Biochemist: The target is an isochorismatase-like domain-containing protein from Bacilli, possibly just one domain of it. Where does the 79-residue minibinder sit?

Structural biologist: Its first strand pairs with a target strand, and its first helix lies against a target helix. All structures and effects here come from computational prediction, and none is confirmed by experiment.

Biochemist: The target sequence is: MRERHIDTLHLAGVATDICVLHTAISAYNLNYNLVVHRNAVATFNPGGQEWALNHFKNALGATIVA

The starting binder, our first working design, is: SPGYFEMIVEDSDGNKLVFHVPADMSEDQLRALLEVIERFGEEPRDFEVRAPDGTLRVDVRRDPDRPNVWIGDIEYRPN

Predicted starting complex, target first:
């Protein structure tokens, strides 16, 4: 029997600056690497998309991919 | 109303588990979920995750379009 090794999480969905952010912060606190696909996240909050993506990259160390 | 989003977990063999995650999942629930996923064998199956503030029920099904992808639907049951 073999255990999985998991060190990277990819997040997608809505809303970037609410639900995705909440889990991104939790994953960061638990020491997981984060990948966020910018075209797979969205928000209707004006300015919230840009702010959240910058926060993921700069504060949470996430990799932002197109 | 709470939304859902996707979290993709890739294992060391390249299998992908795609989770439809509740918007309000706590850090403790995420930790417990990931610990269970790390103990999966080769075939993912339905499971429950106990956390201090409730239980997550995860129903696992195969993605009909991609053979190496599994989908986990998460339902949160508070205490």
């Amino acid at each position: 029997m073999r255990e999985r090794h998991i060190d990277t999480l990819h997040l997608a969905g809505v809303a970037t600056d609410i639900c995705v952010l909440h889990t991104a912060i939790s994953a960061y606190n638990l020491n997981y690497n984060l990948v966020v696909h910018r075209n797979a996240v969205a928000t209707f909050n004006p300015g919230g998309q840009e702010w959240a993506l910058n926060h993921f990259k700069n504060a949470l160390g996430a990799t932002i991919v197109a | 109303s709470p939304g859902y989003f996707e979290m993709i977990v890739e294992d060391s063999d390249g299998n992908k588990l795609v989770f439809h995650v509740p918007a309000d999942m706590s850090e403790d629930q995420l930790r417990a979920l990931l610990e269970v996923i790390e103990r999966f064998g080769e075939e993912p199956r339905d499971f429950e995750v106990r956390a201090p503030d409730g239980t997550l029920r995860v129903d696992v099904r195969r993605d009909p379009d991609r053979p190496n992808v599994w989908i986990g639907d998460i339902e949160y049951r508070p205490n």

Take D11E/E27K. Binder Asp11 forms a salt bridge with target Arg4, while binder Glu27 lies against target Ser26, Asn29 and Leu30, hydrogen bonding to Asn29.

Structural biologist: The pair is predicted to destabilize the complex severely, leaving no reliable pose. Lengthening one acid or reversing the other's charge could be responsible.

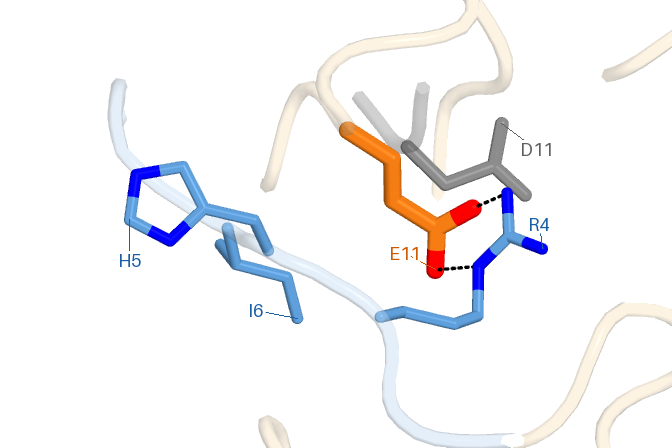
D11E beside target Arg4, His5 and Ile6, with the old side chain gray, the new one orange and target residues blue. Each close-up shows one of several predicted models, with close polar atoms joined by dashes; the discussion ignores those that don't recur across predictions.

Biochemist: What about E27D alone, shortening the acid that reaches target Asn29?

Structural biologist: That is computed to be unfavorable. Binder Asp27 hydrogen bonds to target Ser26 instead and loses Asn29 and Leu30. The charge is unchanged, so reach probably matters.

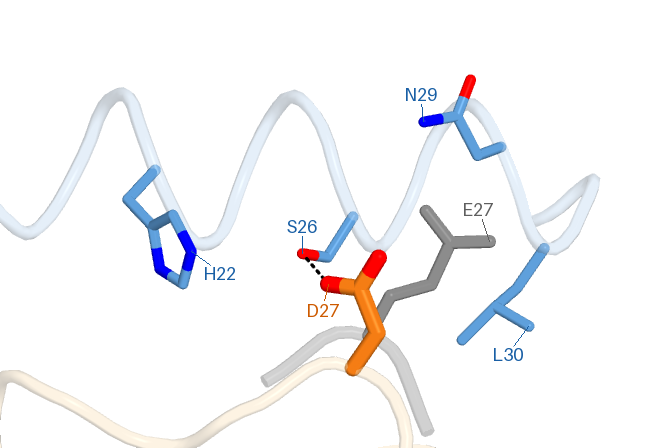
E27D with target Ser26, Asn29 and Leu30.

Biochemist: And D11N/E27M, neutralizing the binder's partners for target Arg4 and Asn29?

Structural biologist: This mutant is expected to reduce affinity sharply, and its placement is uncertain. Asparagine cannot form a salt bridge and methionine hydrogen bonds poorly, but their effects cannot be separated.

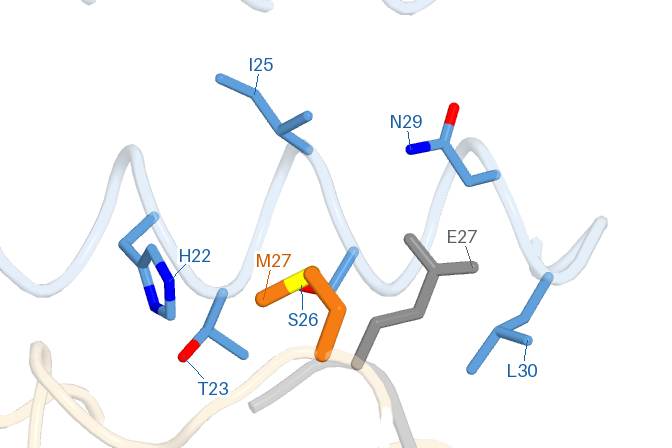
E27M laid onto the working design's pose, near target Ser26, Asn29 and Leu30.

Biochemist: E38A trims a binder helix residue that rests against target Ile6.

Structural biologist: It is predicted to destabilize the complex. Binder Ala38 meets target Tyr32 instead, and binder Glu27 loses target Ser26 and Asn29. The helix seems to shift, at a cost that new contacts elsewhere do not repay.

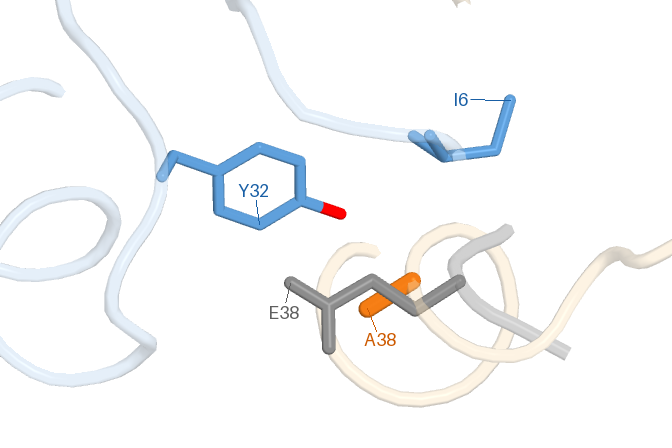
E38A with target Ile6 and Tyr32, the old binder laid onto the new pose.

Biochemist: Binder Met7, on the first strand, touches target Leu9 and Leu11. What does M7F do?

Structural biologist: The change is computed to be unfavorable. The ring keeps only target Leu11, so a flexible chain may fit this hydrophobic patch better.

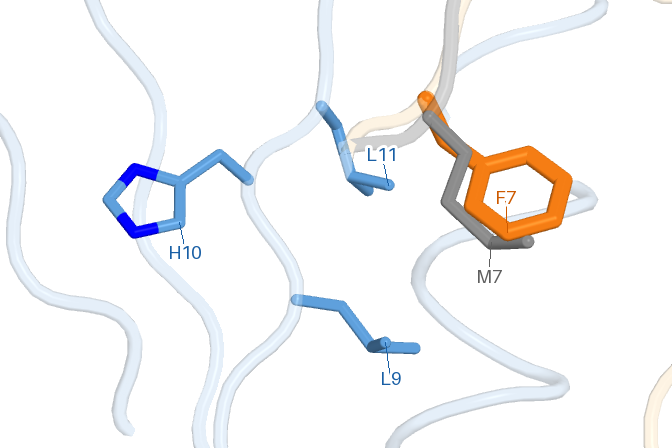
M7F with target Leu9, His10 and Leu11.

Biochemist: A23Q changes a binder loop residue in contact with target Cys19.

Structural biologist: This one is expected to enhance affinity and enters the working design. Binder Gln23 has no steady contact itself, but its neighbor Asp24 now meets target Cys19 and His22, suggesting that the loop settles differently.

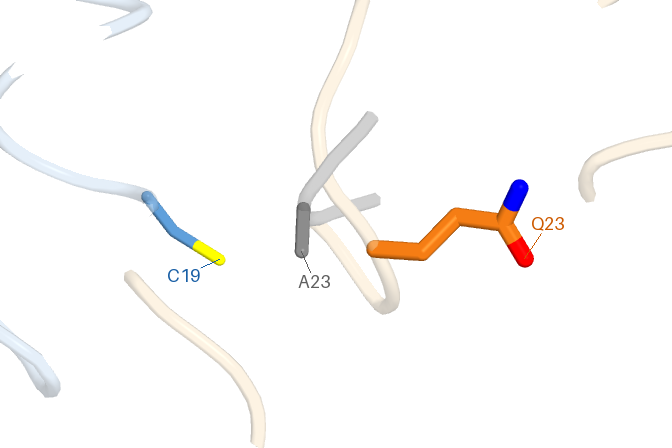
A23Q beside target Cys19.

Biochemist: How about S1D/S26R? Binder Ser1 has no regular partner, and binder Ser26 only grazes target His22.

Structural biologist: Together they are computed to be strongly unfavorable. Neither new residue holds a contact. Binder Gln23 reaches target Val14 and Cys19, while binder Asp24 loses Cys19 and His22. That hardly explains so large an effect.

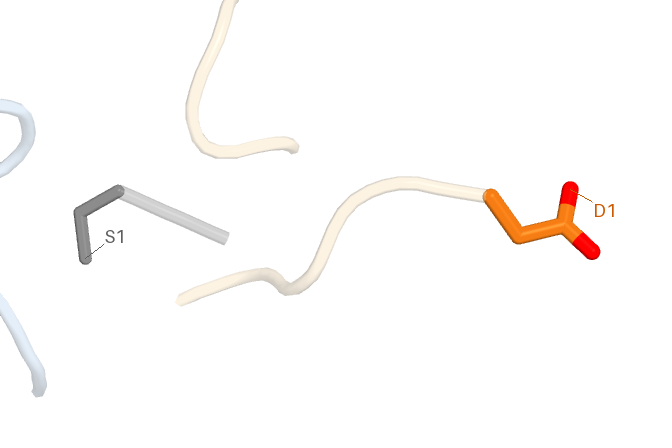
S1D, the old binder laid onto the new pose, with no target residue close enough to draw.

Biochemist: In P2G/E27V, binder Pro2 has no lasting contact, and binder Glu27 lies along target Ser26, Asn29 and Leu30.

Structural biologist: The changes are predicted to destabilize the complex greatly, and no dependable pose emerges. Valine cannot hydrogen bond to target Asn29 through its side chain, though glycine might also loosen the binder's N-terminus.

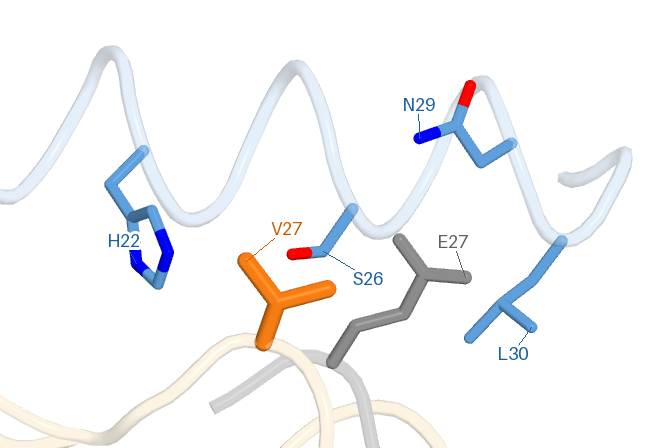
E27V laid onto the working design's pose, near target Ser26, Asn29 and Leu30.

Biochemist: And I37N/F40L? Binder Ile37 leans on target Ile6, and binder Phe40 brushes target Arg4.

Structural biologist: That is expected to reduce affinity drastically, with no trustworthy arrangement of the chains. A polar amide plausibly suits target Ile6 poorly, but the lost ring could contribute.

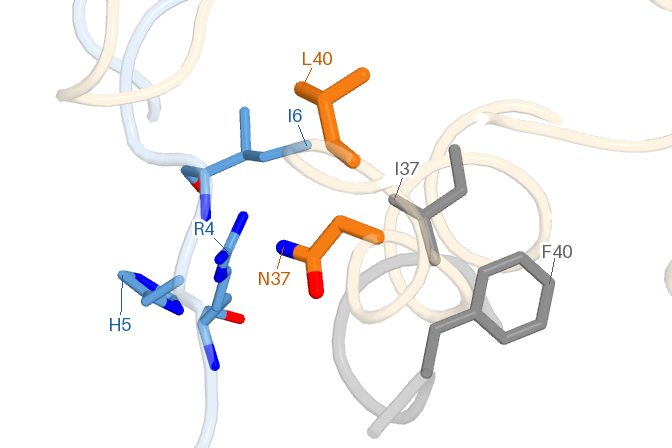
I37N/F40L with target Arg4, His5 and Ile6.

Biochemist: Consider F5L/L30Q. Binder Phe5 covers target Gly13, Cys19 and Thr23, and binder Leu30 nestles against target Ser26, Ala27 and Leu30.

Structural biologist: The combination is computed to be unfavorable. Binder Leu5 touches target Val20 and Thr23, and binder Gln30 hydrogen bonds to Thr23. That bond may not make up for the lost packing between the helices.

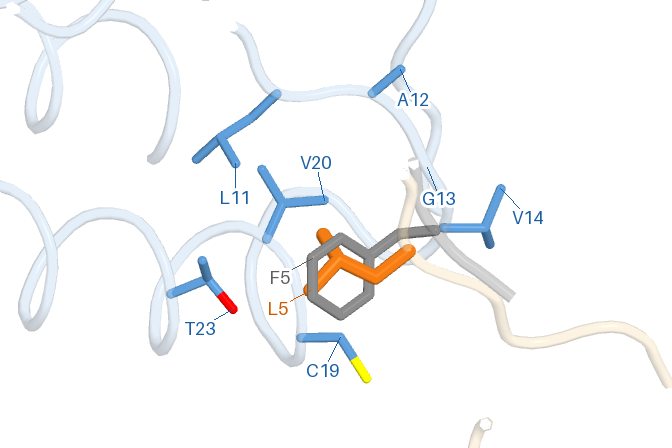
F5L with target Gly13, Cys19, Val20 and Thr23.

Biochemist: F5A/E6D removes the same ring and shortens binder Glu6, whose backbone pairs with target Ala12.

Structural biologist: The mutant is predicted to destabilize the complex. Binder Asp6 keeps the pairing and binder Ala5 meets target Val20 and Thr23, but binder Ser12 loses its backbone bond to target His5. Weaker strand pairing may be the cause, through either change.

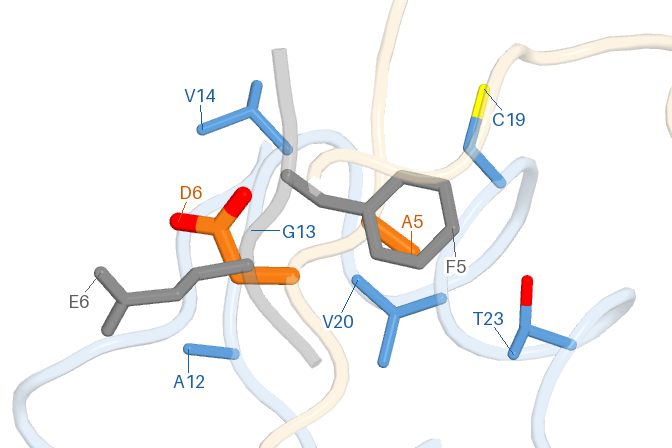
F5A/E6D with target Ala12, Gly13, Val20 and Thr23.

Biochemist: What of M7Y/L17I? Binder Met7 now touches target Leu11, while binder Leu17, on the second strand, has no steady partner.

Structural biologist: Expect them to reduce affinity substantially. Binder Tyr7 leaves target Leu11 to hydrogen bond with Thr23, and binder Ile17 stays out of contact. As with phenylalanine, a ring may fit poorly here, although the second change clouds the inference.

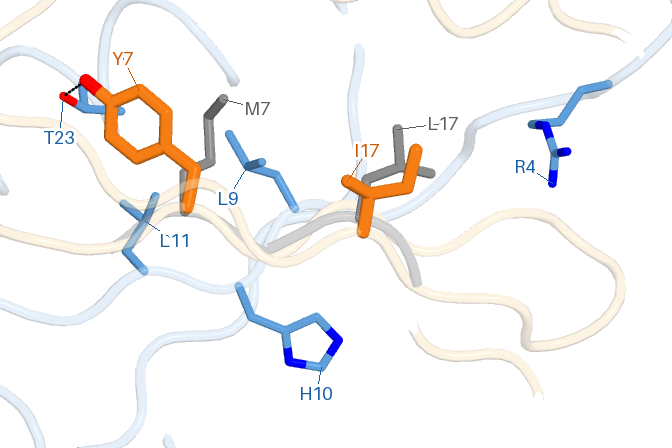
M7Y/L17I with target Leu9, Leu11 and Thr23.

Biochemist: Y4R/L30H replaces binder Tyr4, which skims target Gly13 and Val14, and binder Leu30, which faces target Ser26, Ala27 and Leu30.

Structural biologist: This is computed to be highly unfavorable, with no convincing pose. Both mutants that make binder position 30 polar lose ground, hinting at a hydrophobic preference, but neither isolates it.

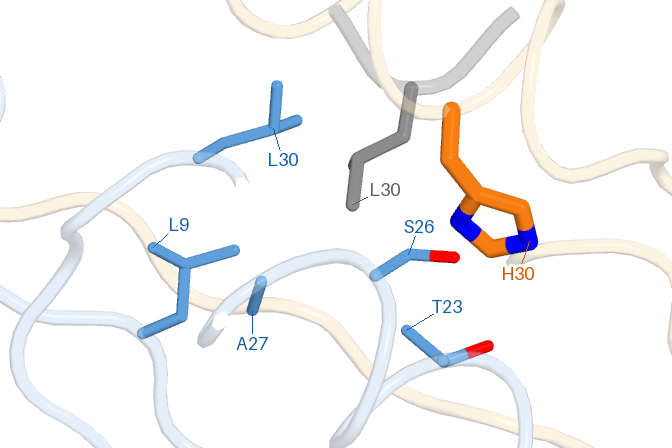
L30H laid onto the working design's pose, near target Ser26, Ala27 and Leu30.

Biochemist: Now F5Q/F19M. Binder Phe5 sits on target Gly13, Cys19 and Thr23, and binder Phe19, on the second strand, holds no target contact.

Structural biologist: The pair is predicted to stabilize the complex, so both join A23Q in the working design. Binder Gln5 hydrogen bonds to target Thr23, and binder Gln23 takes over Cys19 from Asp24. That hydrogen bond, which leucine and alanine cannot offer, may help. Binder Met19 makes no contact but could act through the fold.

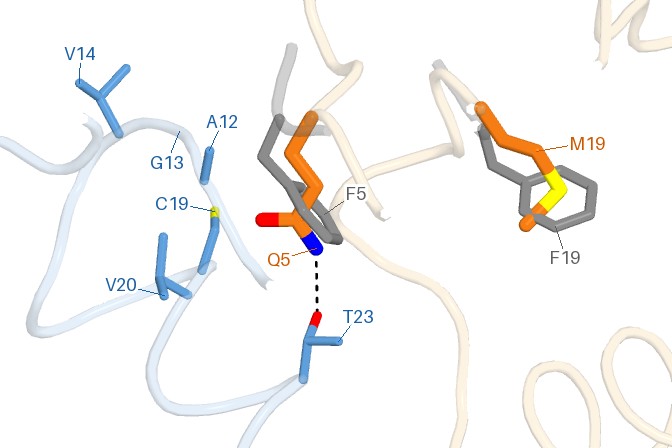
F5Q/F19M with target Gly13, Cys19 and Thr23.

Biochemist: Binder Asp11 now rests against target His5. What happens with D11G?

Structural biologist: It is expected to reduce affinity markedly. Glycine scarcely reaches target His5, and binder Glu10 loses its backbone bond to target Asp7. The added flexibility probably frays the end of the paired strand.

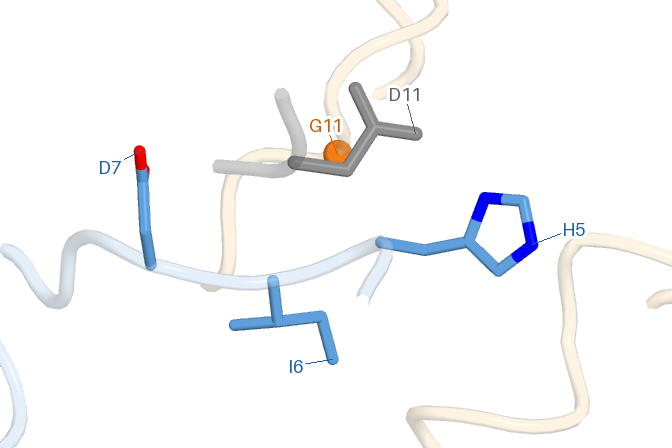
D11G with target His5, Ile6 and Asp7.

Biochemist: And R31I/E38Y? Binder Arg31 touches target Leu30, and binder Glu38 now lies against target His5, hydrogen bonding to its backbone.

Structural biologist: Those are computed to be unfavorable. Binder Ile31 keeps target Leu30, but binder Tyr38 makes only glancing contact with target Arg4 and Ile6. As with E38A, binder Glu27 loses contacts too, so Glu38 may help position the helix.

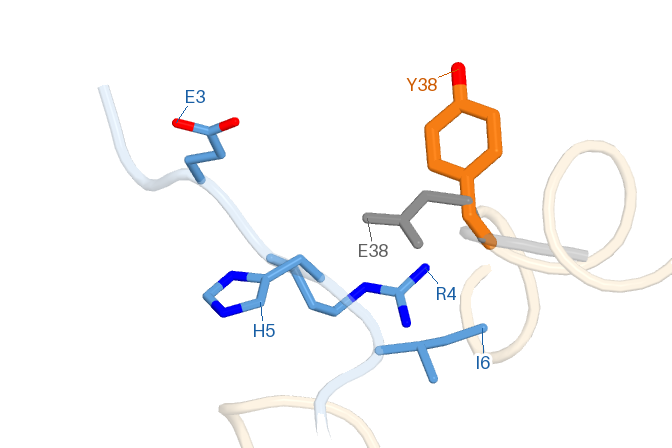
E38Y with target Arg4, His5 and Ile6.

Biochemist: In I8H/M25H, binder Ile8 pairs with and packs against target His10, and binder Met25 makes a backbone hydrogen bond to target His22.

Structural biologist: The two are predicted to destabilize the complex profoundly, leaving the pose unresolved. Histidine could make the same backbone bonds, so side-chain packing or folding may be the trouble.

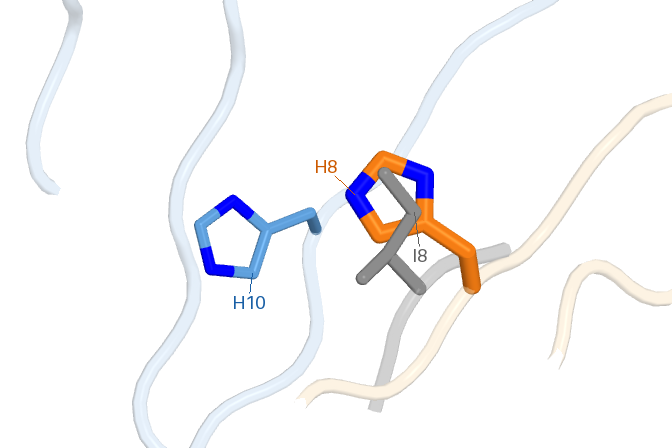
I8H beside target His10.

Biochemist: What does E27V do alone, replacing the binder glutamate that meets target Ser26, Asn29 and Leu30?

Structural biologist: Even alone, it is expected to reduce affinity steeply. Binder Val27 still touches target Ser26 and Leu30 but loses Asn29. Together with the aspartate result, that suggests a need for both length and a hydrogen-bonding tip.

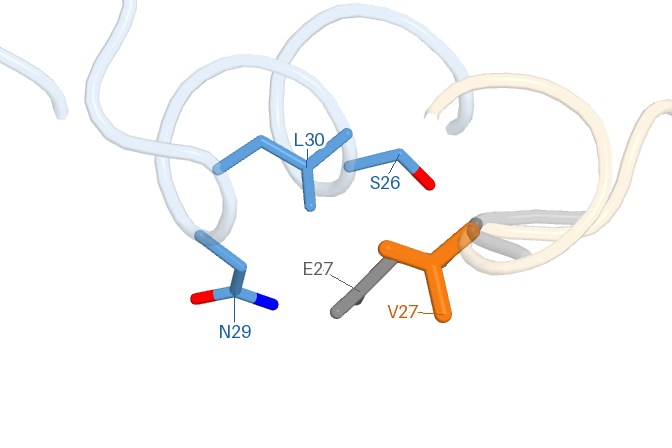
E27V with target Ser26, Asn29 and Leu30.

Biochemist: H20L/V49A changes the binder's second and third strands, where neither residue has steady contact with the target.

Structural biologist: The mutant is computed to be favorable and becomes the working design. Both positions remain out of contact, while binder Gln23 gains a hydrogen bond to the backbone of target Val14. Any benefit is presumably indirect and cannot be assigned to either change.

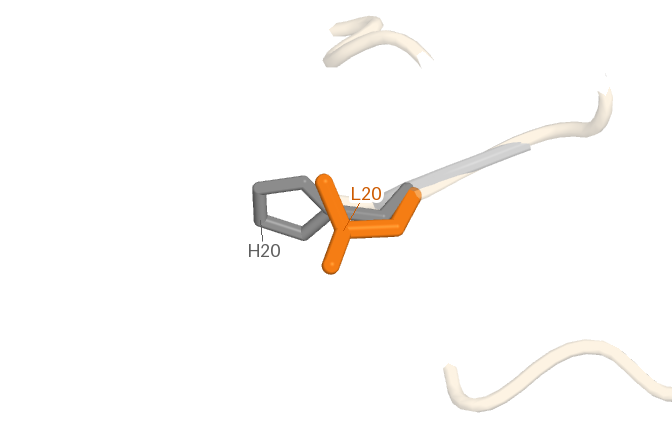
H20L, with no target residue close enough to draw.

Biochemist: Which design comes out best overall?

Structural biologist: That one, carrying F5Q/F19M/H20L/A23Q/V49A. It is expected to enhance affinity greatly over the start, and its interface is predicted with confidence.

Its sequence is: SPGYQEMIVEDSDGNKLVMLVPQDMSEDQLRALLEVIERFGEEPRDFEARAPDGTLRVDVRRDPDRPNVWIGDIEYRPN

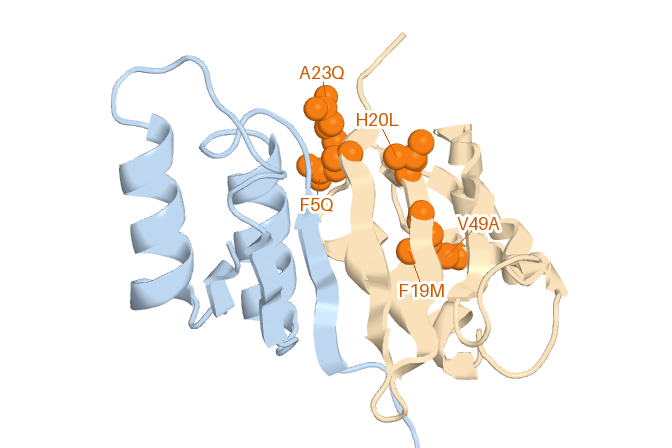
The whole final complex, target pale blue and binder pale orange, with side chains that differ from the start as orange spheres.

Biochemist: So what does this target want from a binder?

Structural biologist: The predictions favor a paired strand with a helix beside it. The backbones of binder Glu6, Ile8, Glu10 and Ser12 bond along the target from Ala12 back to His5. That strand does best with flexible, hydrophobic Met7 against target Leu11, and Asp11 near target Arg4.

On the binder helix, the clearest preference is Glu27, long and polar enough to bond with target Asn29. Glu38 is favored beside target His5 and Ile6. Binder Leu30, Leu34 and Ile37 supply hydrophobic contact with target Ala27, Leu9 and Ile6 respectively, though no single change tests them. Glutamines at binder positions 5 and 23 offer hydrogen bonds to target Thr23 and the Val14 backbone, with firmer evidence for the change at 23.

In the binder, the predictions argue against aromatic rings at 7, glycine at 11, shorter or nonpolar side chains at 27, alanine at 38 and, more tentatively, polar residues at 30 and 37.